Interviewer: The target is the YjeF C-terminal domain-containing protein from Paraphotobacterium marinum.

Target sequence: MDTIVIGPGLGRNSWGTNVWNEVKKSKIKKVIDADALYFLSKENMTKEDCILTPHLMEASRLLNIPKIDIQHSPIESLKKLTKKYNAKVVLKGAGSLLADSKENIYCTGLSEPAMASAGFGDVLSGITGGLISQGMDADDALKLAVYLHVFISKKIVKESNKRVLLASDLLVELQRNIF

Starting minibinder: RRRRRRRSGSVDGNEVAVRMNRRQLRNVVSFLLAYDDDGDVALDVEEEEDGDTFTLFISSDGKDNDTENVFFVLERR

A model of the two together, with the target as the first chain:
Amino acid sequence: MDTIVIGPGLGRNSWGTNVWNEVKKSKIKKVIDADALYFLSKENMTKEDCILTPHLMEASRLLNIPKIDIQHSPIESLKKLTKKYNAKVVLKGAGSLLADSKENIYCTGLSEPAMASAGFGDVLSGITGGLISQGMDADDALKLAVYLHVFISKKIVKESNKRVLLASDLLVELQRNIF
Amino acid sequence: RRRRRRRSGSVDGNEVAVRMNRRQLRNVVSFLLAYDDDGDVALDVEEEEDGDTFTLFISSDGKDNDTENVFFVLERR
């Protein structure tokens, strides 16, 4: 199954713009994150068969509403995002919110503080893309990716005697065991 | 492994259901059980009619400390 993960490392210069313009036309399933969400916020288009993984500021740009309003009504904001883009959405935060195709709404437990660092959002989009590329349905891939992301982060923090957790630590464990 | 909760015909509580093939099931279950030193993760498996797809049900049946749960179901349709 063909899958594209776009956003991490993309940049917003002419290179990033050109890559986005080519990728946005493809019918291949996509996980859209980071700077690709920035580019998407400038478009007037839907993204069927895609997964969007915005954090709060990215969601603010996508919906064109203040970040504080999303924080006050996060489930409503999640529903607005899924409707606006006709896509599956994870709204990332201290706990992440997601919906499946049956419109069940899930929230993760409280994230470890280390998960707020740069690169942890990229890990989630990578896990999601990897699971889809193994042939997993997008709804299932998203739920599992979010679960694994939180699960292994909590275990590594607990086992490391509260030392700093790096996004690369998560990738190593997942590549060794899941991929 | 399969728990009888699924016989009620619905996903219960803070349970999430993920469909996958046999290889994925083996890898994911092995991973979760290897890292679940505290026994907080409850797993159950249901084979789909096609014989090639499995539903893995994942929940955190942790003690009274709900902050250790990974998923909470906020709305069920």

All structures and binding changes here are computed, from a model that assesses predicted interfaces, rather than measured.

What does Q24->R/F72->A do to the binder?

Designer: Predicted affinity is about the same. In the binder's helix, R24 reaches target L131, Q134 and M136, which glutamine only grazes, and hydrogen-bonds to Q134. In strand 5, A72 loses contact with target G109 but keeps the backbone hydrogen bond to C107. Gain and loss may cancel, and the starting sequence remains the working design.

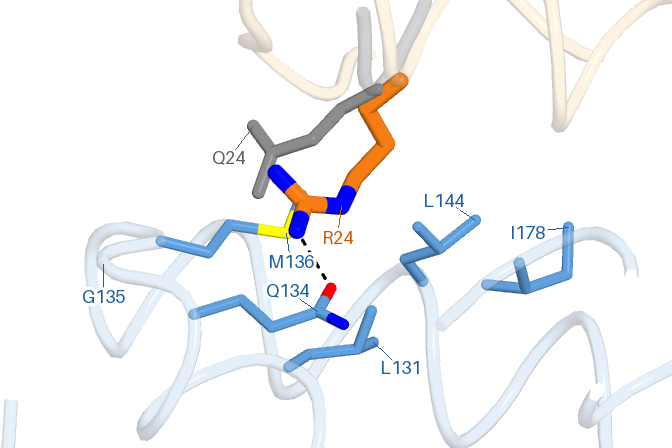
Q24->R near target L131, Q134 and M136, with the old side chain gray, the new one orange and target residues blue. Throughout, dashed lines are the polar contacts of just the one model drawn; the text follows the consensus of the predictions, so the two can differ.

Interviewer: And T67->W/E75->H?

Designer: The calculation has no real preference. Loop position 67 merely brushes the target, at K154 before and L110 after. In strand 5, H75 gives up a salt bridge to target K79 but keeps its backbone pairing with I105, suggesting the bridge is dispensable.

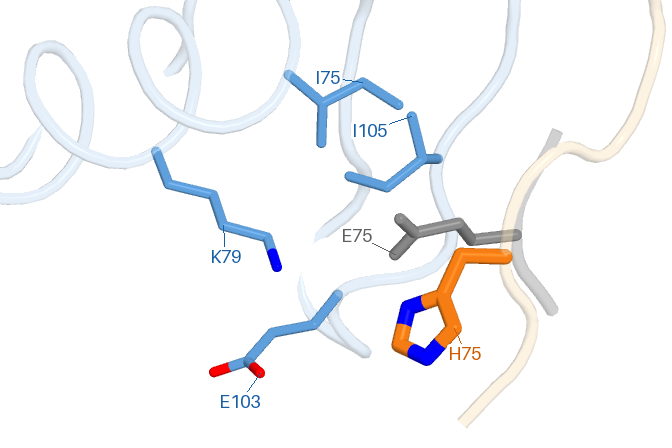
E75->H beside target K79 and I105.

Interviewer: What about F71->Y?

Designer: Predicted affinity hardly moves. This strand 5 phenylalanine nestles among target L98, Y106, T108, K143, V146 and Y147. Tyrosine loses that packing and makes a backbone hydrogen bond with target G109. The contacts don't explain why this costs so little.

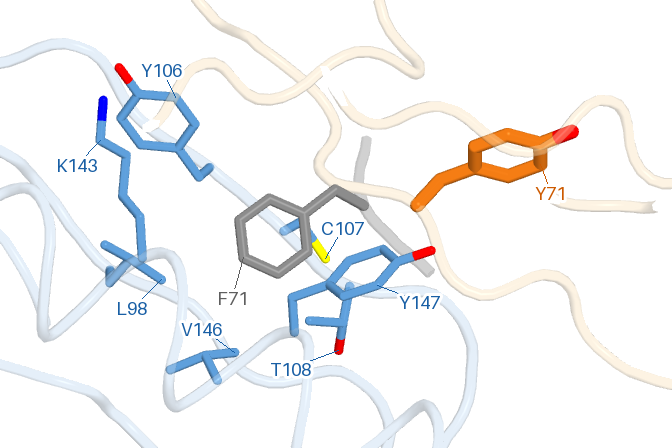
F71->Y among target Y106, K143, V146 and Y147.

Interviewer: How does Y35->H/T67->D fare?

Designer: It comes out level in the calculation. On the helix, histidine preserves tyrosine's contacts with target F151 and K155 and its hydrogen bond to E173, as another polar ring might. Binder D67 adds a backbone hydrogen bond to target K154, without evident benefit.

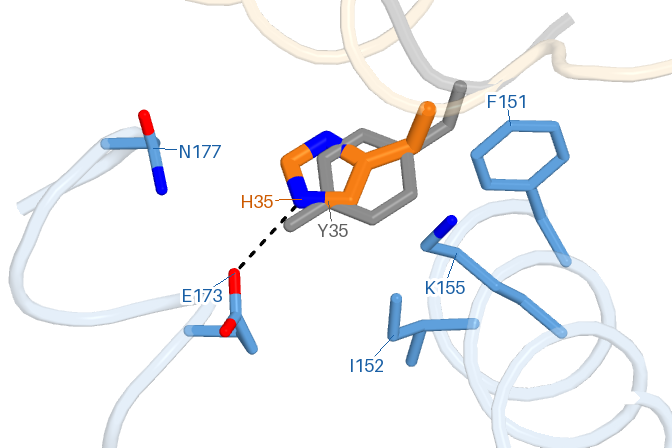
Y35->H near target F151, K155 and E173.

Interviewer: What happens with V18->E/Q24->L?

Designer: Predicted affinity is far lower. Binder V18, in strand 2, normally lies against target D140 and L144, so glutamate could bring a negative charge beside both an acid and a nonpolar side chain. But this design cannot be placed reliably, and the helix's new leucine may share the blame.

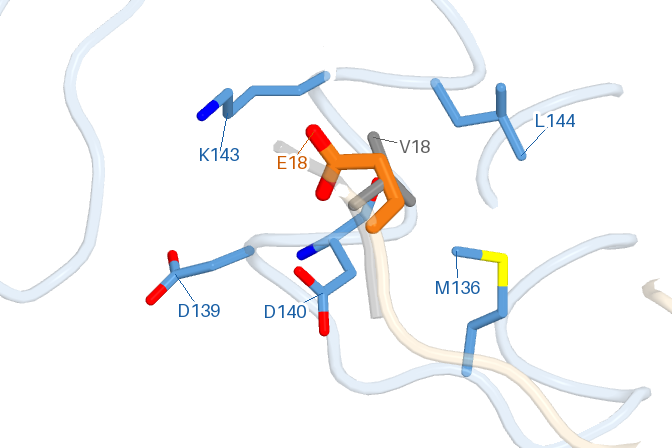
V18->E near target D140, K143 and L144.

Interviewer: And L32->Q, in the helix?

Designer: The calculation disfavors it. Like leucine, glutamine touches target Y147 and F151, and it adds a hydrogen bond to Y147. That probably fails to repay the cost of burying an amide against aromatic rings. The salt bridge from binder D38 to target K158 also disappears.

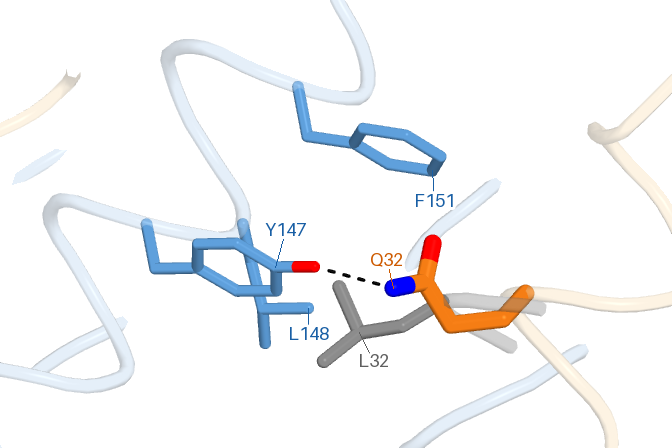
L32->Q beside target Y147 and F151.

Interviewer: What about L32->A/D37->E?

Designer: Predicted affinity is lower, with no dependable structure to inspect. Alanine may be too short to cover target Y147 and F151. Binder loop residue D37 pairs with target K155 but lies near the like-charged E159, so lengthening it could matter too.

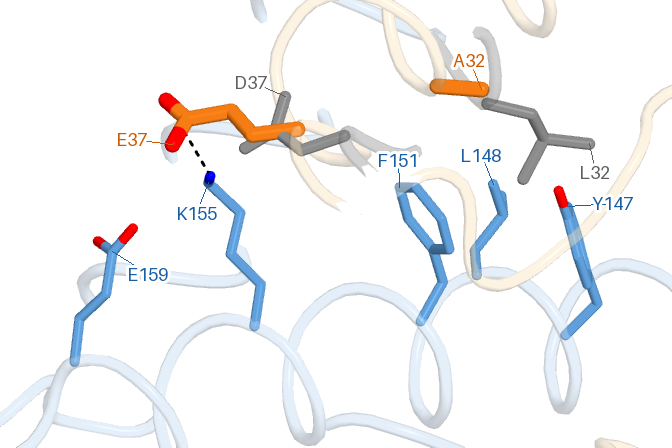
L32->A/D37->E with target Y147, F151, K155 and E159.

Interviewer: How does F31->M do?

Designer: It makes little predicted difference. From the helix, methionine still reaches target L148, I152, N177 and I178, though no longer F151 or L174. A flexible hydrophobic chain seems an adequate substitute for the ring. The working design is still the original.

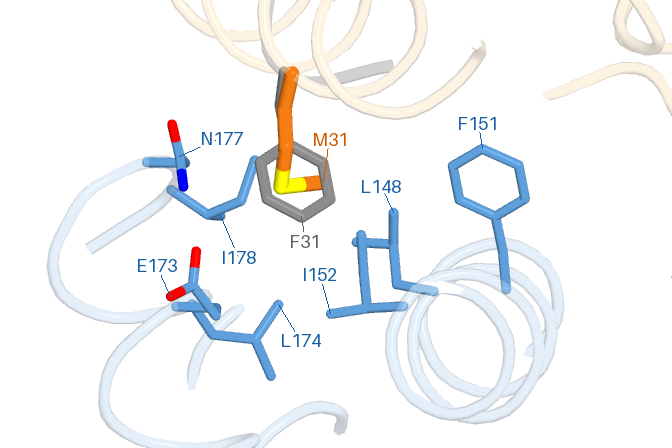
F31->M among target L148, F151, I152 and I178.

Interviewer: And V16->I?

Designer: Predicted affinity is higher, and this becomes the working design. In strand 2, valine touches only target K143, whereas isoleucine also reaches Y106 and Y147. Its extra carbon plausibly fills space beside those rings while keeping the branched shape that suits a strand.

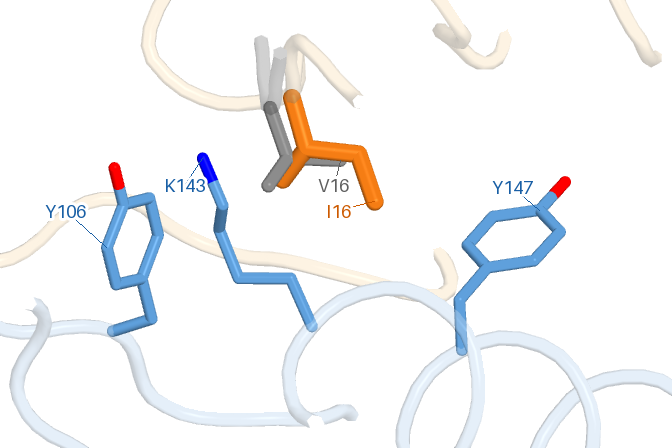
V16->I near target Y106, K143 and Y147.

Interviewer: What does N69->D/R77->I change?

Designer: Predicted affinity holds steady, so neither loop edit is kept. Binder D69 loses marginal contacts with target G109 and K154. At the binder's end, I77 exchanges a salt bridge to target E103 and a backbone hydrogen bond to N104 for nonpolar contact with I105, perhaps an even trade.

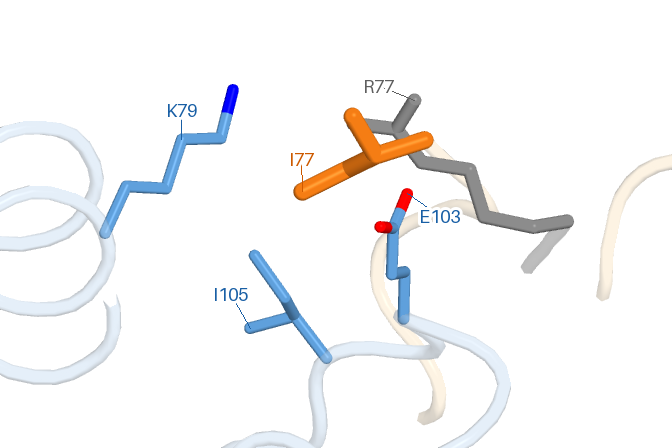
R77->I near target E103 and I105, with the old binder overlaid on the new pose.

Interviewer: What about V18->F?

Designer: It is favored by the calculation and joins I16 in the working design. Phenylalanine keeps contact with target L144, leaves D140 and gains K143 and Y147. The larger ring probably covers this surface better, including the lysine's hydrocarbon stem, even though binder L32 loses touch with target Y147.

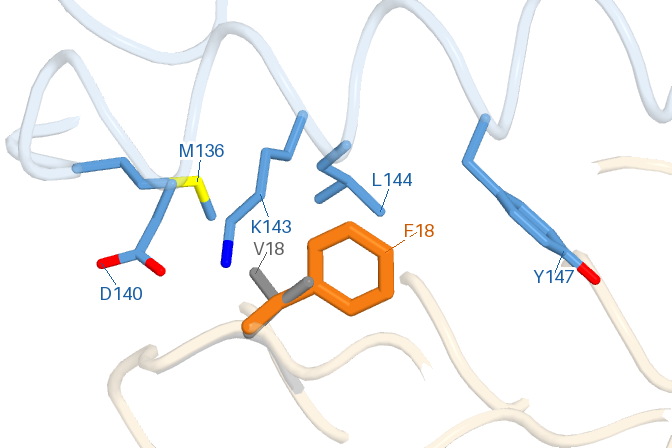
V18->F beside target D140, K143, L144 and Y147.

Interviewer: And Y35->N/N69->P?

Designer: That pair lowers predicted affinity. Binder N35 touches target F151 and K155 but loses tyrosine's contact with I152 and hydrogen bond to E173. Binder P69 skims target G109 and K154 as before, though proline may constrain the loop. Either edit could be responsible.

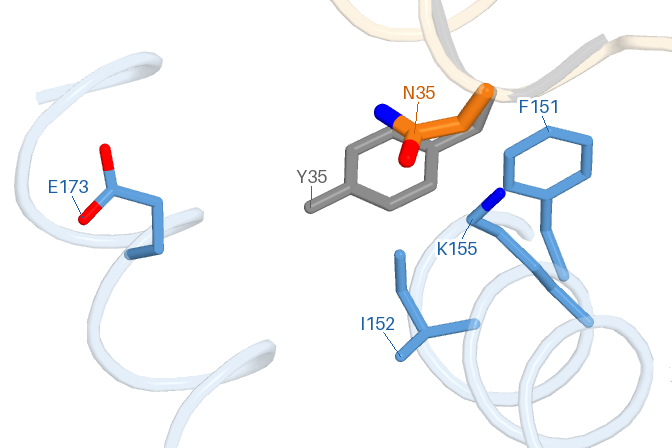
Y35->N near target F151, I152, K155 and E173.

Interviewer: How does L32->W/V70->T fare?

Designer: It is strongly disfavored by the calculation, and its placement is too uncertain to read contacts from. Tryptophan might crowd target F151. In the binder's loop, threonine would put a hydroxyl where valine meets the largely nonpolar target residues Y147, V150 and F151.

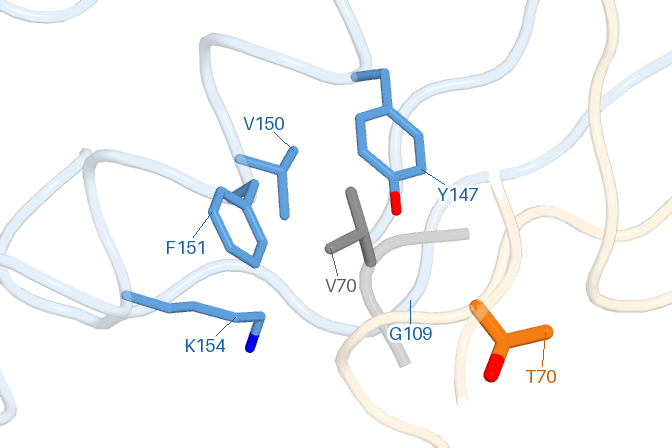
V70->T beside target Y147, V150 and F151.

Interviewer: What happens with S60->E/F71->M?

Designer: Predicted affinity rises, and both edits enter the working design. By now binder F71 rests only against target Y147, while methionine also reaches Y106, K143 and V146, perhaps because it can bend to fit. In strand 4, E60 just grazes target Y147, where serine has no lasting contact. Binder N69 also gains a backbone hydrogen bond with target G109, and binder F72 settles against target C107 and T108. Methionine looks the likelier contributor, but neither edit is isolated.

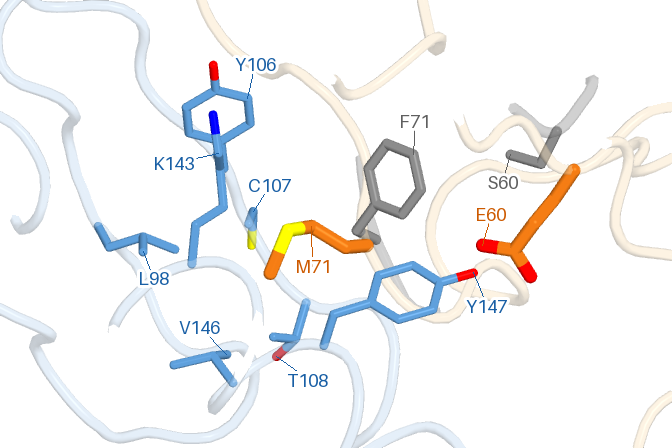
S60->E/F71->M with target Y106, K143, V146 and Y147.

Interviewer: And Y35->N/F72->R?

Designer: Predicted affinity falls sharply. The binder shifts, and R72 loses both the backbone bond to target C107 and phenylalanine's packing against C107 and T108. Binder N35 again lacks the hydrogen bond to target E173.

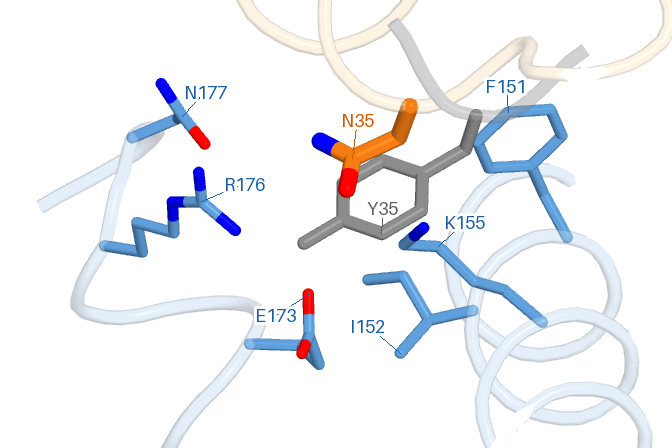
Y35->N beside target F151, K155 and E173.

Interviewer: What about F72->R alone?

Designer: It too is heavily disfavored by the calculation, so this edit suffices for a large loss. Arginine holds no stable contact, the binder shifts, and its N69 and V70 lose their backbone bonds to target G109. Since the earlier alanine keeps the strand pairing and is tolerated, disrupted pairing seems a better explanation than the missing ring.

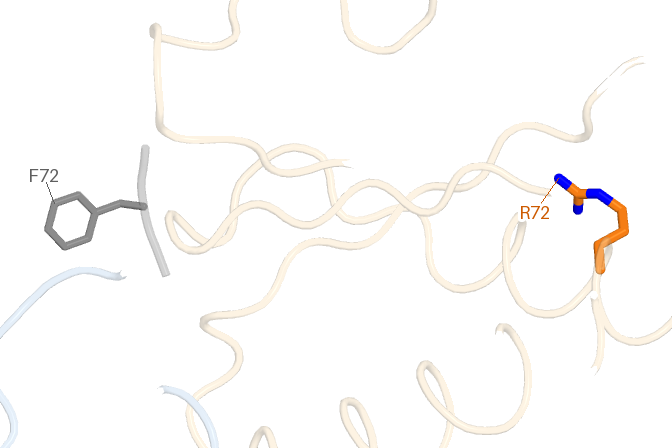
F72->R, with the old binder overlaid on the new pose.

Interviewer: And Y35->N alone?

Designer: Predicted affinity is essentially unchanged, and the edit is not kept. Asparagine loses the hydrogen bond to target E173 but touches F151, I152 and K155, while binder D37 gains a salt bridge to that lysine. This points toward proline in the earlier Y35->N/N69->P loss, although the working design has changed since.

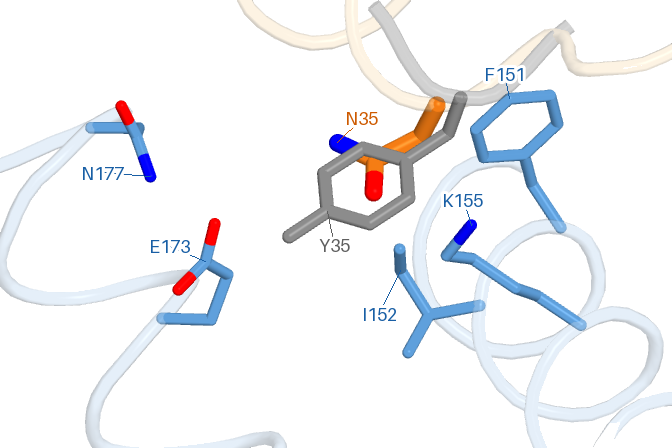
Y35->N among target F151, I152, K155 and E173.

Interviewer: Which design is best overall?

Designer: The one carrying V16->I/V18->F/S60->E/F71->M. Its predicted affinity is far higher than the starting design's, and its interface is modelled with confidence.

Final sequence: RRRRRRRSGSVDGNEIAFRMNRRQLRNVVSFLLAYDDDGDVALDVEEEEDGDTFTLFISEDGKDNDTENVMFVLERR

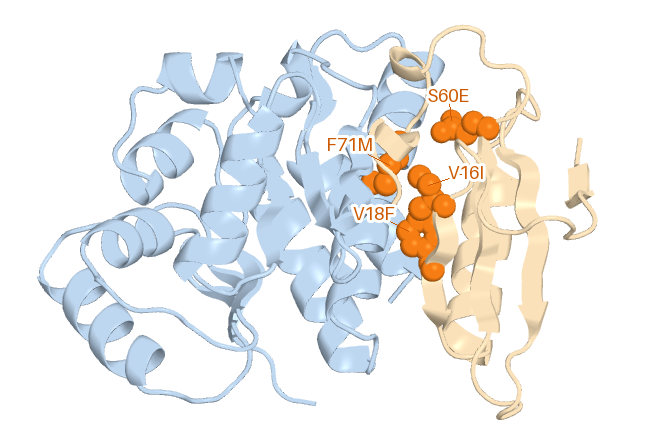
The final complex, with the target pale blue, the binder pale orange and the changed side chains as orange spheres.

Interviewer: So what does this target want from a binder?

Designer: The predictions favor hydrophobic coverage around target Y106, K143, L144 and Y147, supplied by binder I16, F18 and M71, the last seen only alongside E60. They also favor intact backbone pairing from binder 69, 70, 72, 74 and 75 to target G109, C107 and I105.

Around target F151, they favor leucine at binder 32 and, less certainly, valine at 70. Binder 31 accepts phenylalanine or methionine, and 35 accepts tyrosine, histidine or asparagine. Binder R19 retains salt bridges to target D137 and D140, though their worth is untested, while those from binder 75 and 77 appear replaceable.

The calculation argues against glutamine at binder 32 and arginine at 72. From paired edits only, it also cautions against glutamate at 18, alanine or tryptophan at 32, proline at 69 and threonine at 70.